# Side-chain swaps in a minibinder against an alphaproteobacterial nucleotidyltransferase

An aspartate on a strand of the target, a nucleotidyltransferase family protein from Alphaproteobacteria, sets a negative charge amid the nonpolar side chains and arginines of the binding site. A helix bearing valines and tyrosines lies nearby, as does a stretch containing threonine, serine and proline. All structures and outcomes described here come from computational prediction, and none has been measured experimentally.

Target sequence: MTRDAILKKLRAHSAELKVQGVVHLALFGSIARGDDQTDSDIDVLVDLDRTLIRTVYDYVGIRHALEDLLGRPVDVINRATMSPVMKDRVEDDAIPAF

Starting minibinder, 83 residues: MSENQKELLDLFKKLREEGDKMTREEILKTMERIAELAEKEGLDEIAEQIREAIEVFKQGELSKESAVNFVQMYLEDVKEAFQ

Folding the sequences together gives this model.
């Protein structure tokens, strides 16, 4: 599945993801840069609604929902709490889905 | 501010600033200390949430970055409790 196909699918399911607590979602890392391998993890950056994401199980549930949707392993990074080093790396690459 | 409160806030800072250079074992031990200190400071609900995250992290359901990210969600709650 190409980057553009991934973005299209994420956008098509944005309402469901928002109900689950994903306010905004962007791709970053190798998939966003276009040098992705088909078996590598999809890196996603999210803005979360803390009123909906209350436990670690809610947080892991977002990863599972995205993996089910995309058919590949996904790594979810919360924008609000990422490290300064990660923030610099992500800000250069991120491509918004919604 | 008590010694426990200061140490707890320092551990949050350590995870945020140094977590990418820490091993999984080091992150785990830091999370365990955070939960212990939170409990000692009467933040039982936060301690419980961190302990649940510890178990999920041990199971391999969280990357290092995701575990640190999740824990950091409680920093403002902890600061507010200590005001």
């Amino acid at each position: 599945m190409t980057r553009d196909a991934i973005l299209k699918k994420l956008r098509a399911h944005s309402a469901e993801l928002k109900v689950q607590g994903v306010v905004h979602l962007a791709l970053f890392g190798s998939i966003a840069r276009g040098d992705d391998q088909t078996d590598s993890d999809i890196d996603v950056l999210v803005d979360l609604d803390r009123t909906l994401i209350r436990t670690v199980y809610d947080y892991v549930g977002i990863r599972h929902a995205l993996e089910d949707l995309l058919g590949r392993p996904v790594d979810v990074i919360n924008r609000a709490t990422m490290s300064p080093v990660m923030k610099d790396r992500v800000e250069d690459d991120a491509i918004p889905a919604f | 501010m008590s010694e426990n409160q200061k140490e707890l806030l320092d551990l949050f800072k350590k995870l945020r600033e140094e977590g990418d250079k820490m091993t999984r074992e080091e992150i785990l031990k830091t999370m365990e200390r955070i939960a212990e200190l939170a409990e000692k400071e009467g933040l039982d609900e936060i301690a419980e949430q961190i302990r649940e995250a510890i178990e999920v992290f041990k199971q391999g359901e969280l990357s290092k970055e995701s575990a640190v990210n999740f824990v950091q969600m409680y920093l403002e709650d902890v600061k507010e409790a200590f005001q």

In the starting model, binder helix 3 lies against target Thr55, Val56 and Tyr57, and the following loop meets target Val60, Arg63 and His64. Binder Ser63 and Ser66 hydrogen-bond to the strand aspartate, Asp75, and helix 4 continues past target Asn78 and Thr81 towards Arg50. Each design is made from, and compared with, the best so far, called the reference. Swaps always denote binder residues.

## Arg16Glu and Glu61Lys

Together, Arg16Glu and Glu61Lys are predicted to weaken binding. On helix 1, Glu16 rests on target Pro84, which the arginine only grazes. In the loop, Lys61 keeps the backbone hydrogen bond to target Arg63 but loses the glutamate's salt bridge with that residue and its hydrogen bond to target His64. These losses are a plausible cause, although the swaps are not separated here.

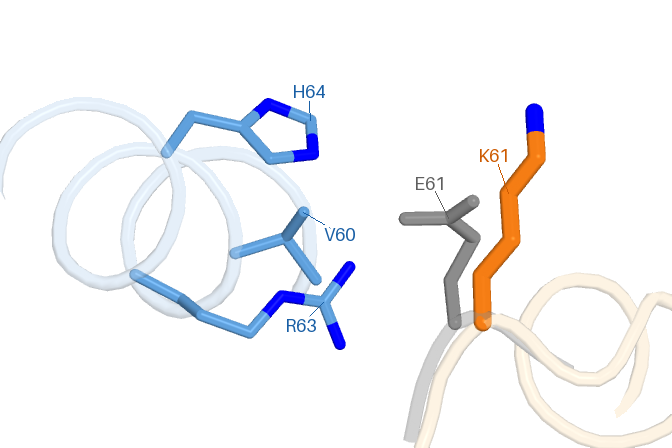
Glu61Lys beside target Val60, Arg63 and His64, with the old side chain in gray, the new one in orange and target residues in blue. Here and below, any dashes link polar atoms that lie close in one sampled model; some don't hold up in repeat predictions, and the text doesn't count them.

## Val56Tyr and Ser66Ile

The pairing of Val56Tyr with Ser66Ile is predicted to be neutral. The tyrosine, on helix 3, still touches target Val56 and exchanges target Tyr57 for Val60. Ile66 gives up the serine's hydrogen bonds to target Asp75 and the Val76 backbone, leaning instead on target Ile77. Elsewhere, binder Gln49 gains a hydrogen bond to the target Val56 backbone and binder Glu65 a salt bridge with target Arg89, while binder Asn69 loses its packing against target Thr81. Gains and losses may cancel.

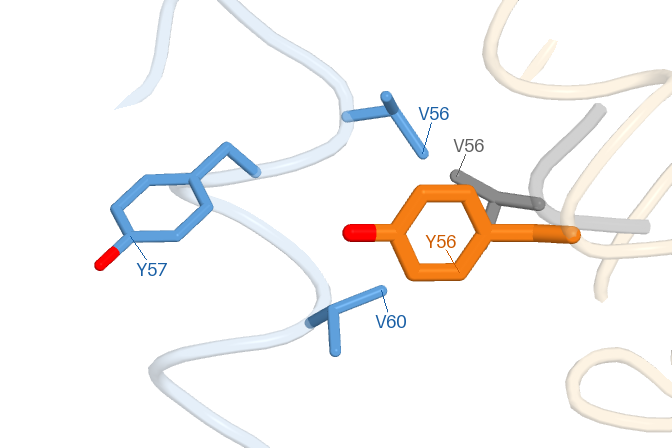
Val56Tyr with target Val56, Tyr57 and Val60.

## Ser66Leu and Asn69Tyr

A design carrying Ser66Leu and Asn69Tyr underperforms severely in silico. In the reference, these helix 4 residues hydrogen-bond to the target backbone, Ser66 at Val76 and Asn69 at Asn78 and Thr81. The variant cannot be placed reliably on the target, so its contacts are unknown. Bulkier side chains may not fit where small polar ones approach the main chain so closely.

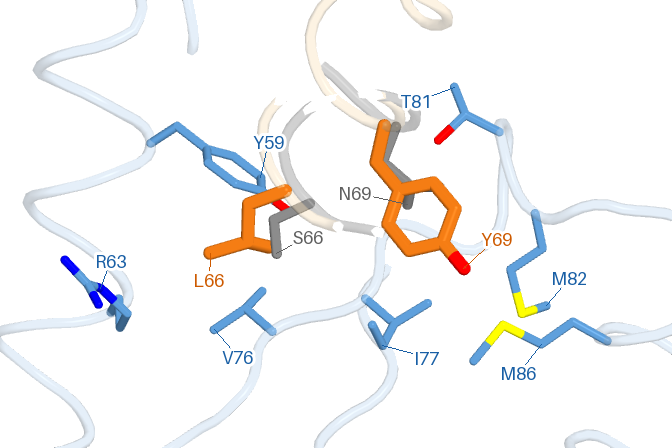
Asn69Tyr and Ser66Leu among target Tyr59, Arg63, Val76, Ile77 and Thr81.

## Asp77Thr

Asp77Thr leaves predicted binding essentially unchanged. The aspartate, late in helix 4, forms a salt bridge with target Arg50, whereas the threonine finds no lasting partner. The bridge therefore appears dispensable, as ion pairs often are when water competes for both charges.

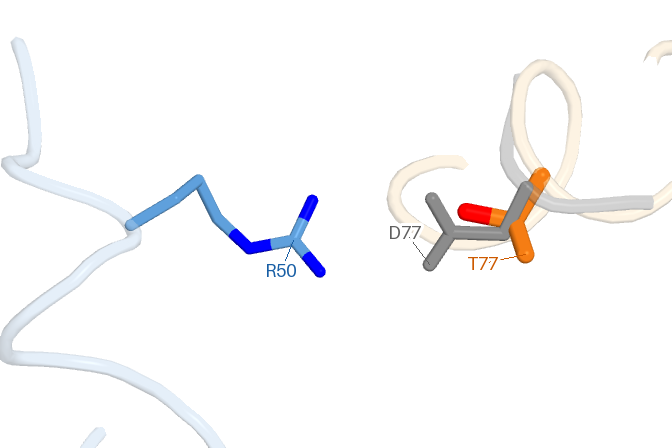
Asp77Thr and target Arg50.

## Leu62Ala and Asn69Phe

The predicted effect of Leu62Ala with Asn69Phe is strongly negative. No dependable binding arrangement emerges, leaving only the old contacts as a guide. Alanine shortens the loop side chain that covers target Val60, and phenylalanine cannot make the asparagine's side-chain hydrogen bonds. Either change, or both, could be responsible.

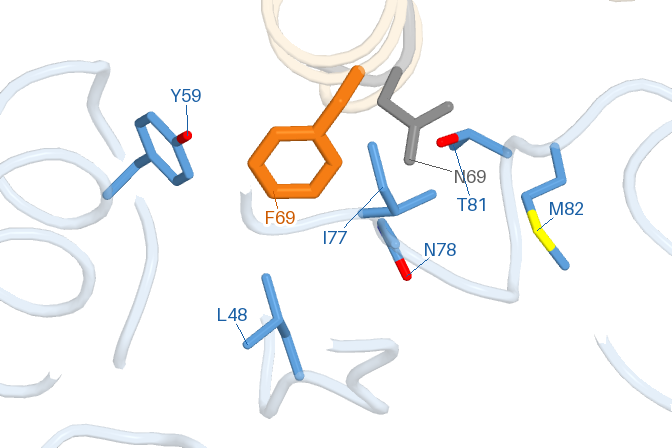
Asn69Phe with target Leu48, Tyr59, Ile77, Asn78, Thr81 and Met82.

## Ala53Gly

Ala53Gly performs about as well as the reference in silico. Without its methyl group, this helix 3 position only brushes target Val56, and binder Phe70 also loses contact with target Thr55. Neither contact seems to contribute much.

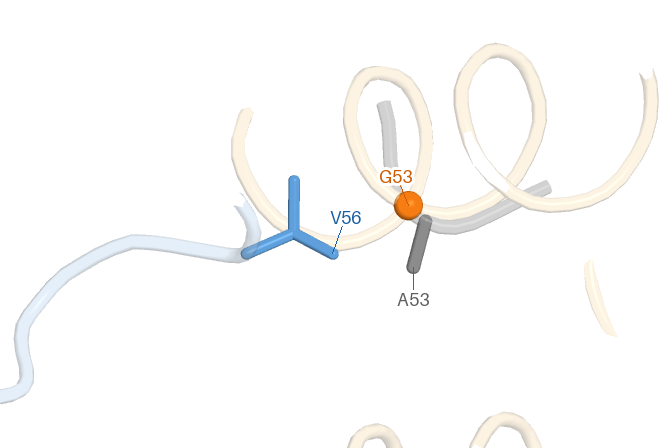
Ala53Gly next to target Val56.

## Asn69Leu

On its own, Asn69Leu is predicted to be deleterious. Leucine lies against target Ile77 and Thr81, but the hydrogen bonds to target Asn78 and Thr81 disappear. Binder Leu62 gains contact with target Val56, while binder Glu52 leaves target Tyr57. Because leucine is close to asparagine in size, the result suggests that the polar amide itself matters.

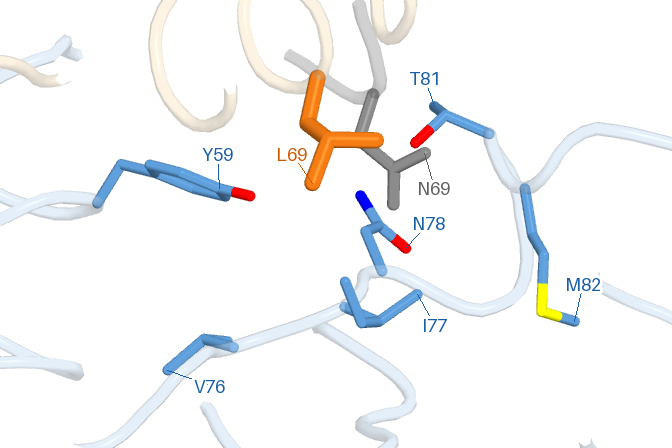
Asn69Leu among target Tyr59, Val76, Ile77, Asn78, Thr81 and Met82.

## Arg16Val

Arg16Val has no appreciable predicted effect. The arginine skims target Met82, Ser83 and Pro84 from helix 1, and the valine settles against Ser83 alone. So small a nonpolar contact may bury too little surface to matter.

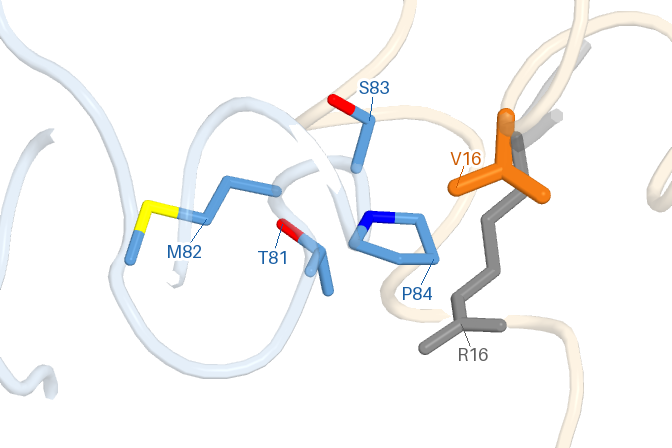
Arg16Val with target Thr81, Met82, Ser83 and Pro84.

## Arg16Ser

Arg16Ser is likewise predicted to be neutral. Serine makes only glancing contact with target Ser83 and Pro84. Since the long, charged side chain can be removed without evident cost, the arginine probably adds little to the interface.

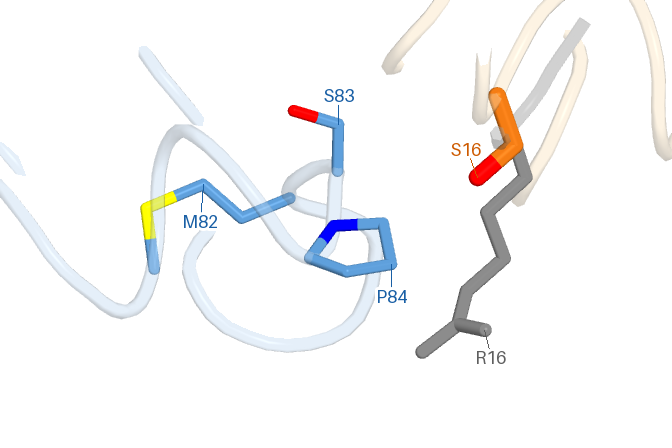
Arg16Ser with target Met82, Ser83 and Pro84.

## Glu61Arg

The single swap Glu61Arg is predicted to weaken binding. The backbone hydrogen bond to target Arg63 survives, but the salt bridge gives way to neighbouring positive charges, and the hydrogen bond to target His64 is lost. This agrees with the earlier design containing Lys61 and suggests that the position suits an acid.

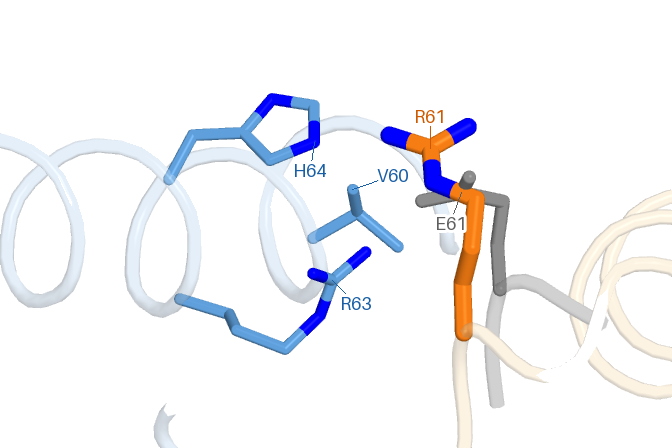
Glu61Arg beside target Val60, Arg63 and His64.

## Glu65Thr

With Glu65Thr, computed binding stays about level. The glutamate, early in helix 4, touches target Met86 but sits near the like charge of target Asp75. Threonine removes that charge and contacts target Ile77 instead, while binder Leu62 reaches target Val56. Relieving the apparent repulsion in this way seems insufficient for a gain.

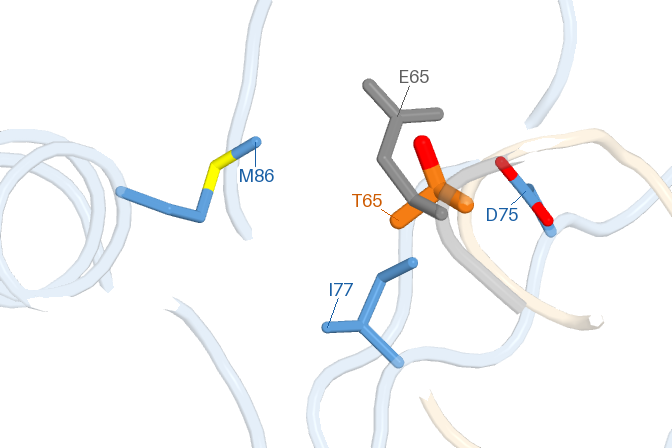
Glu65Thr with target Asp75, Ile77 and Met86.

## Gln72Met and Tyr74Phe

Combining Gln72Met and Tyr74Phe on helix 4 is predicted to be neutral. Methionine rests on target Thr81 just as glutamine does. Phenylalanine lacks the hydroxyl that bonds to the target Arg54 backbone and only grazes target Arg50. That hydrogen bond looks unimportant, unless the methionine offsets its loss.

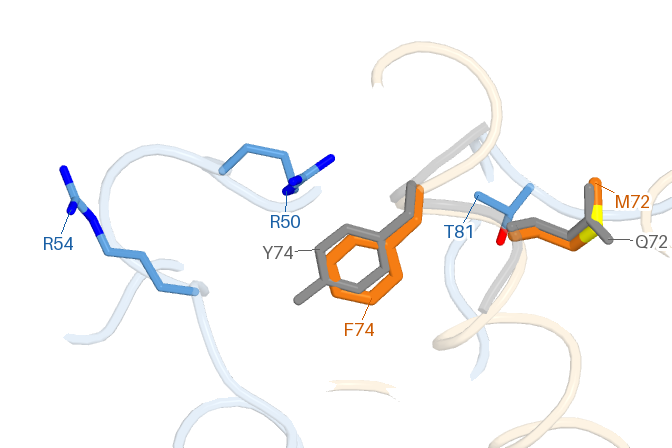
Gln72Met and Tyr74Phe with target Arg50, Arg54 and Thr81.

## Ala53Arg and Glu61Tyr

Ala53Arg and Glu61Tyr together are predicted to weaken binding greatly. The variant's position on the target is too uncertain for contacts to be assigned. Arginine brings bulk and charge to a spot facing nonpolar target Val56, and tyrosine removes the acid paired with target Arg63. Both are plausible liabilities, but their shares are unknown.

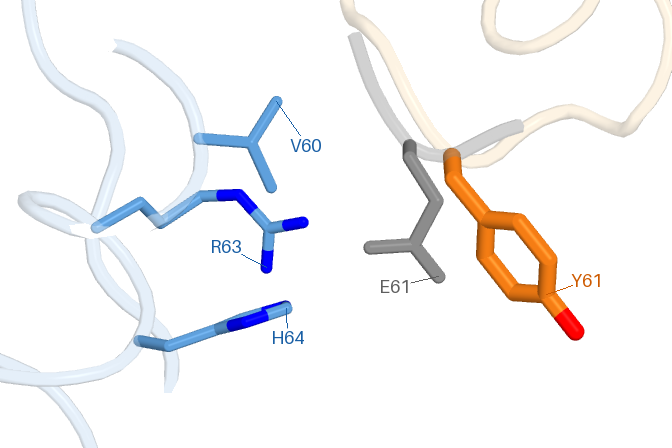
Glu61Tyr, overlaid on the reference pose, with target Val60, Arg63 and His64.

## Arg16Phe and Gln49Lys

The design with Arg16Phe and Gln49Lys outperforms the starting sequence in silico and replaces it as the reference. Phe16 lies against target Ser83 and Pro84, which the arginine scarcely reaches, while Lys49 on helix 3 keeps the glutamine's contact with target Thr55. Aromatic rings often stack well on proline, making Phe16 an attractive explanation, but a contribution from Lys49 cannot be excluded.

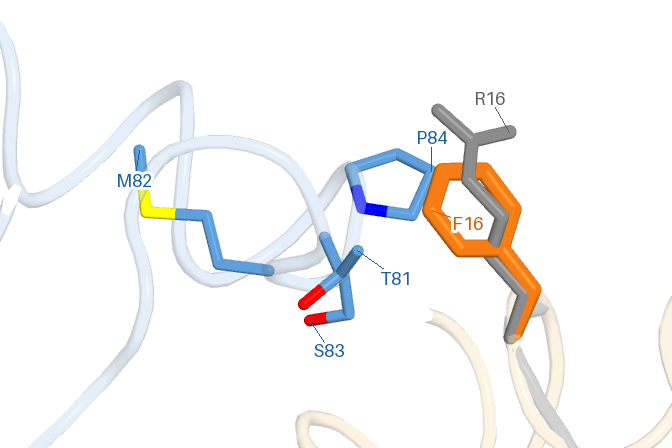
Arg16Phe with target Thr81, Met82, Ser83 and Pro84.

## Phe16Met

Phe16Met underperforms the new reference in silico, so phenylalanine stays. Methionine touches target Met82 as well as Ser83 and Pro84, and the range of contacts therefore does not explain the result. A flat, rigid ring may fit this surface better than a flexible chain, which would also accord with the lack of gain from valine and serine.

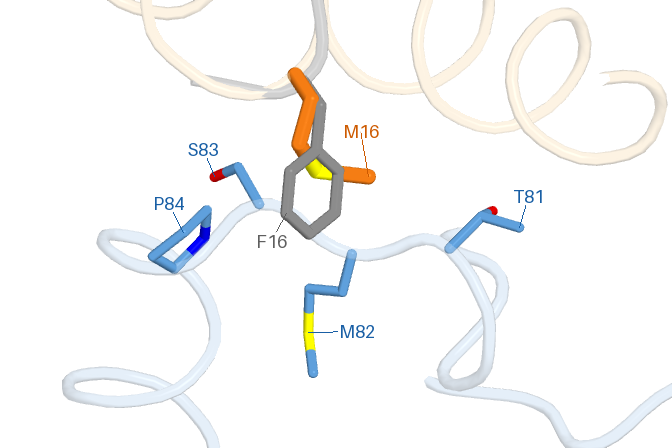
Phe16Met with target Thr81, Met82, Ser83 and Pro84.

## Glu17Tyr and Glu65Arg

Glu17Tyr with Glu65Arg is predicted to strengthen binding, and both swaps are carried forward. On helix 1, Tyr17 reaches target Pro84, where the glutamate has no stable contact. Arg65 still touches target Met86 and replaces the like-charge approach to target Asp75 with salt bridges to target Asp43 and Asp75. Binder Asp77 loses its seemingly dispensable bridge to target Arg50. The added ring and the complementary charge may both help, although neither is tested alone.

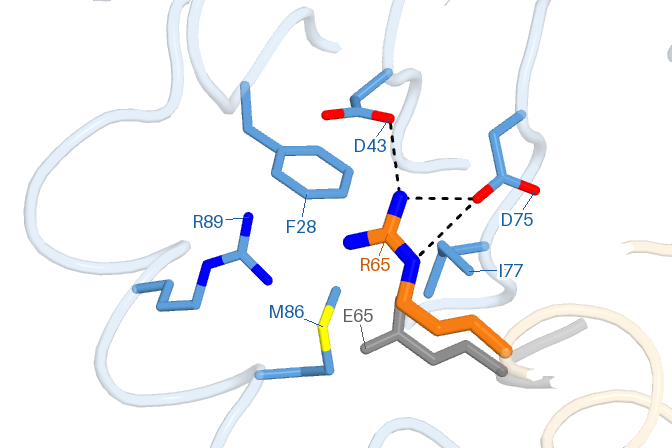
Glu65Arg among target Phe28, Asp43, Asp75, Ile77, Met86 and Arg89.

## Glu52Asp and Ala53Gly

Glu52Asp and Ala53Gly make little predicted difference, and the reference stands. The shorter acid on helix 3 still contacts target Tyr57. As before, glycine nearly loses touch with target Val56, and binder Phe70 parts from target Thr55. This stretch appears tolerant of smaller side chains.

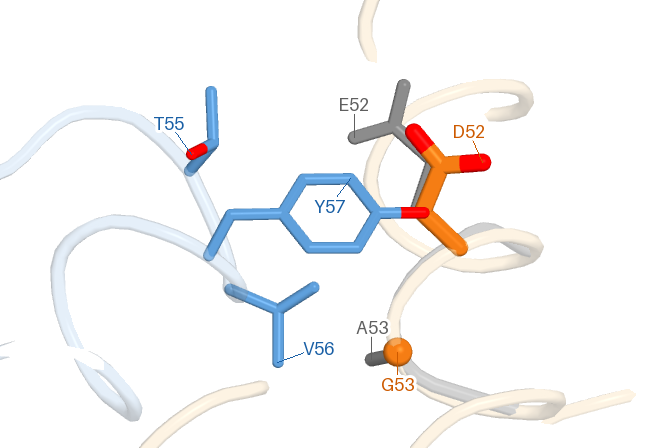
Glu52Asp and Ala53Gly with target Thr55, Val56 and Tyr57.

## Tyr74Gln

Tyr74Gln is predicted to be beneficial and enters the reference. By this stage the helix 4 tyrosine only brushes target Arg54, and the glutamine makes no persistent contact with the target. The contacts offer no explanation for the gain.

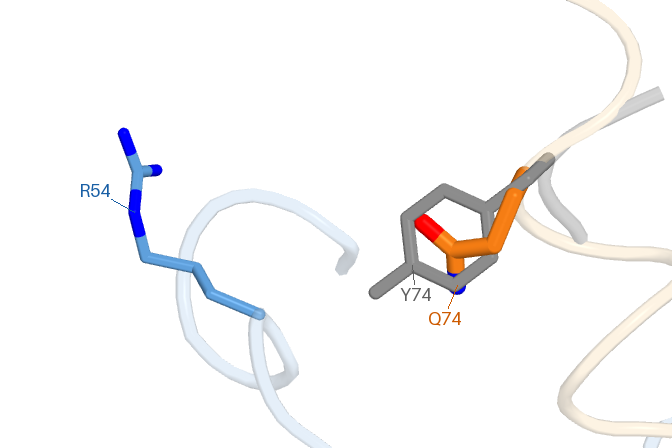
Tyr74Gln and target Arg54.

## Ala53Asp and Asn69Phe

For Ala53Asp with Asn69Phe, the predicted effect is large and negative. In the reference, Asn69 hydrogen-bonds to target Tyr59, Asn78 and Thr81 and lies against Ile77, whereas Phe69 retains only packing on Thr81. Asp53 hardly meets target Val56. Binder Phe16 and Tyr17 also lose target Pro84, and binder Leu62 loses target Val60, suggesting a disturbance across the interface. The result matches the other replacements of Asn69, though the new charge at position 53 may contribute.

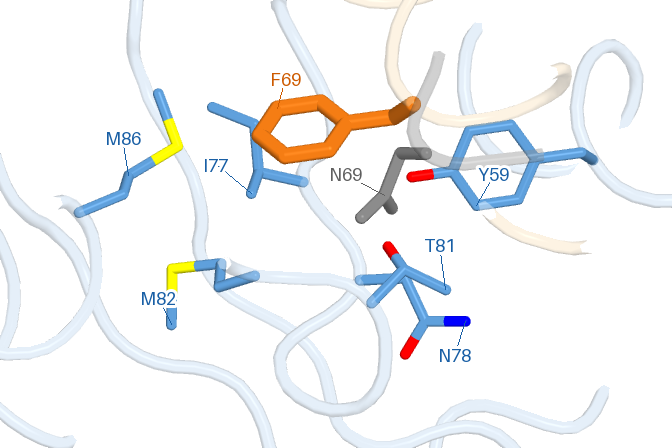
Asn69Phe among target Tyr59, Ile77, Asn78, Thr81, Met82 and Met86.

## The resulting design and the target's preferences

The best design overall carries Arg16Phe, Glu17Tyr, Gln49Lys, Glu65Arg and Tyr74Gln. It far outperforms the starting minibinder in silico, and its interface is modelled with confidence.

Final sequence: MSENQKELLDLFKKLFYEGDKMTREEILKTMERIAELAEKEGLDEIAEKIREAIEVFKQGELSKRSAVNFVQMQLEDVKEAFQ

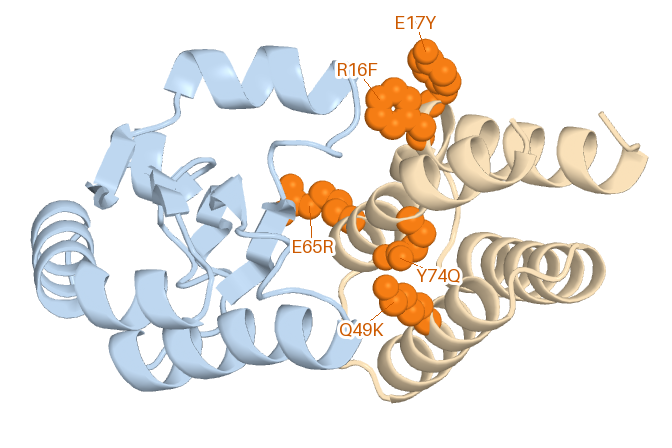
The final complex, with the target in pale blue, the binder in pale orange and side chains that differ from the start as orange spheres.

The predictions favor a compact polar centre, above all asparagine at binder position 69, bonded to the target backbone at Asn78 and Thr81. Every design replacing it underperforms in silico, most severely those combining an aromatic residue there with another swap. Binder Ser63 and Ser66 bond to target Asp75, although isoleucine at 66 is tolerated alongside Val56Tyr. Around this centre, the models favor complementary charges: glutamate at binder position 61 for target Arg63 and His64 and, on the evidence of a paired swap, arginine at 65 for target Asp43 and Asp75.

Over target Pro84, the favored designs place aromatic rings at binder positions 16 and 17, with the more direct support for Phe16. Binder Val56, Leu62 and Phe70 cover the nonpolar face of the target helix from Val56 to Val60, though their individual contributions remain untested. Binder position 74 does better in silico with glutamine than tyrosine, and position 77 appears not to need its salt bridge. The predictions argue against nonpolar or bulky residues at binder position 69, positive charge at 61 and, less certainly, charged residues at 53.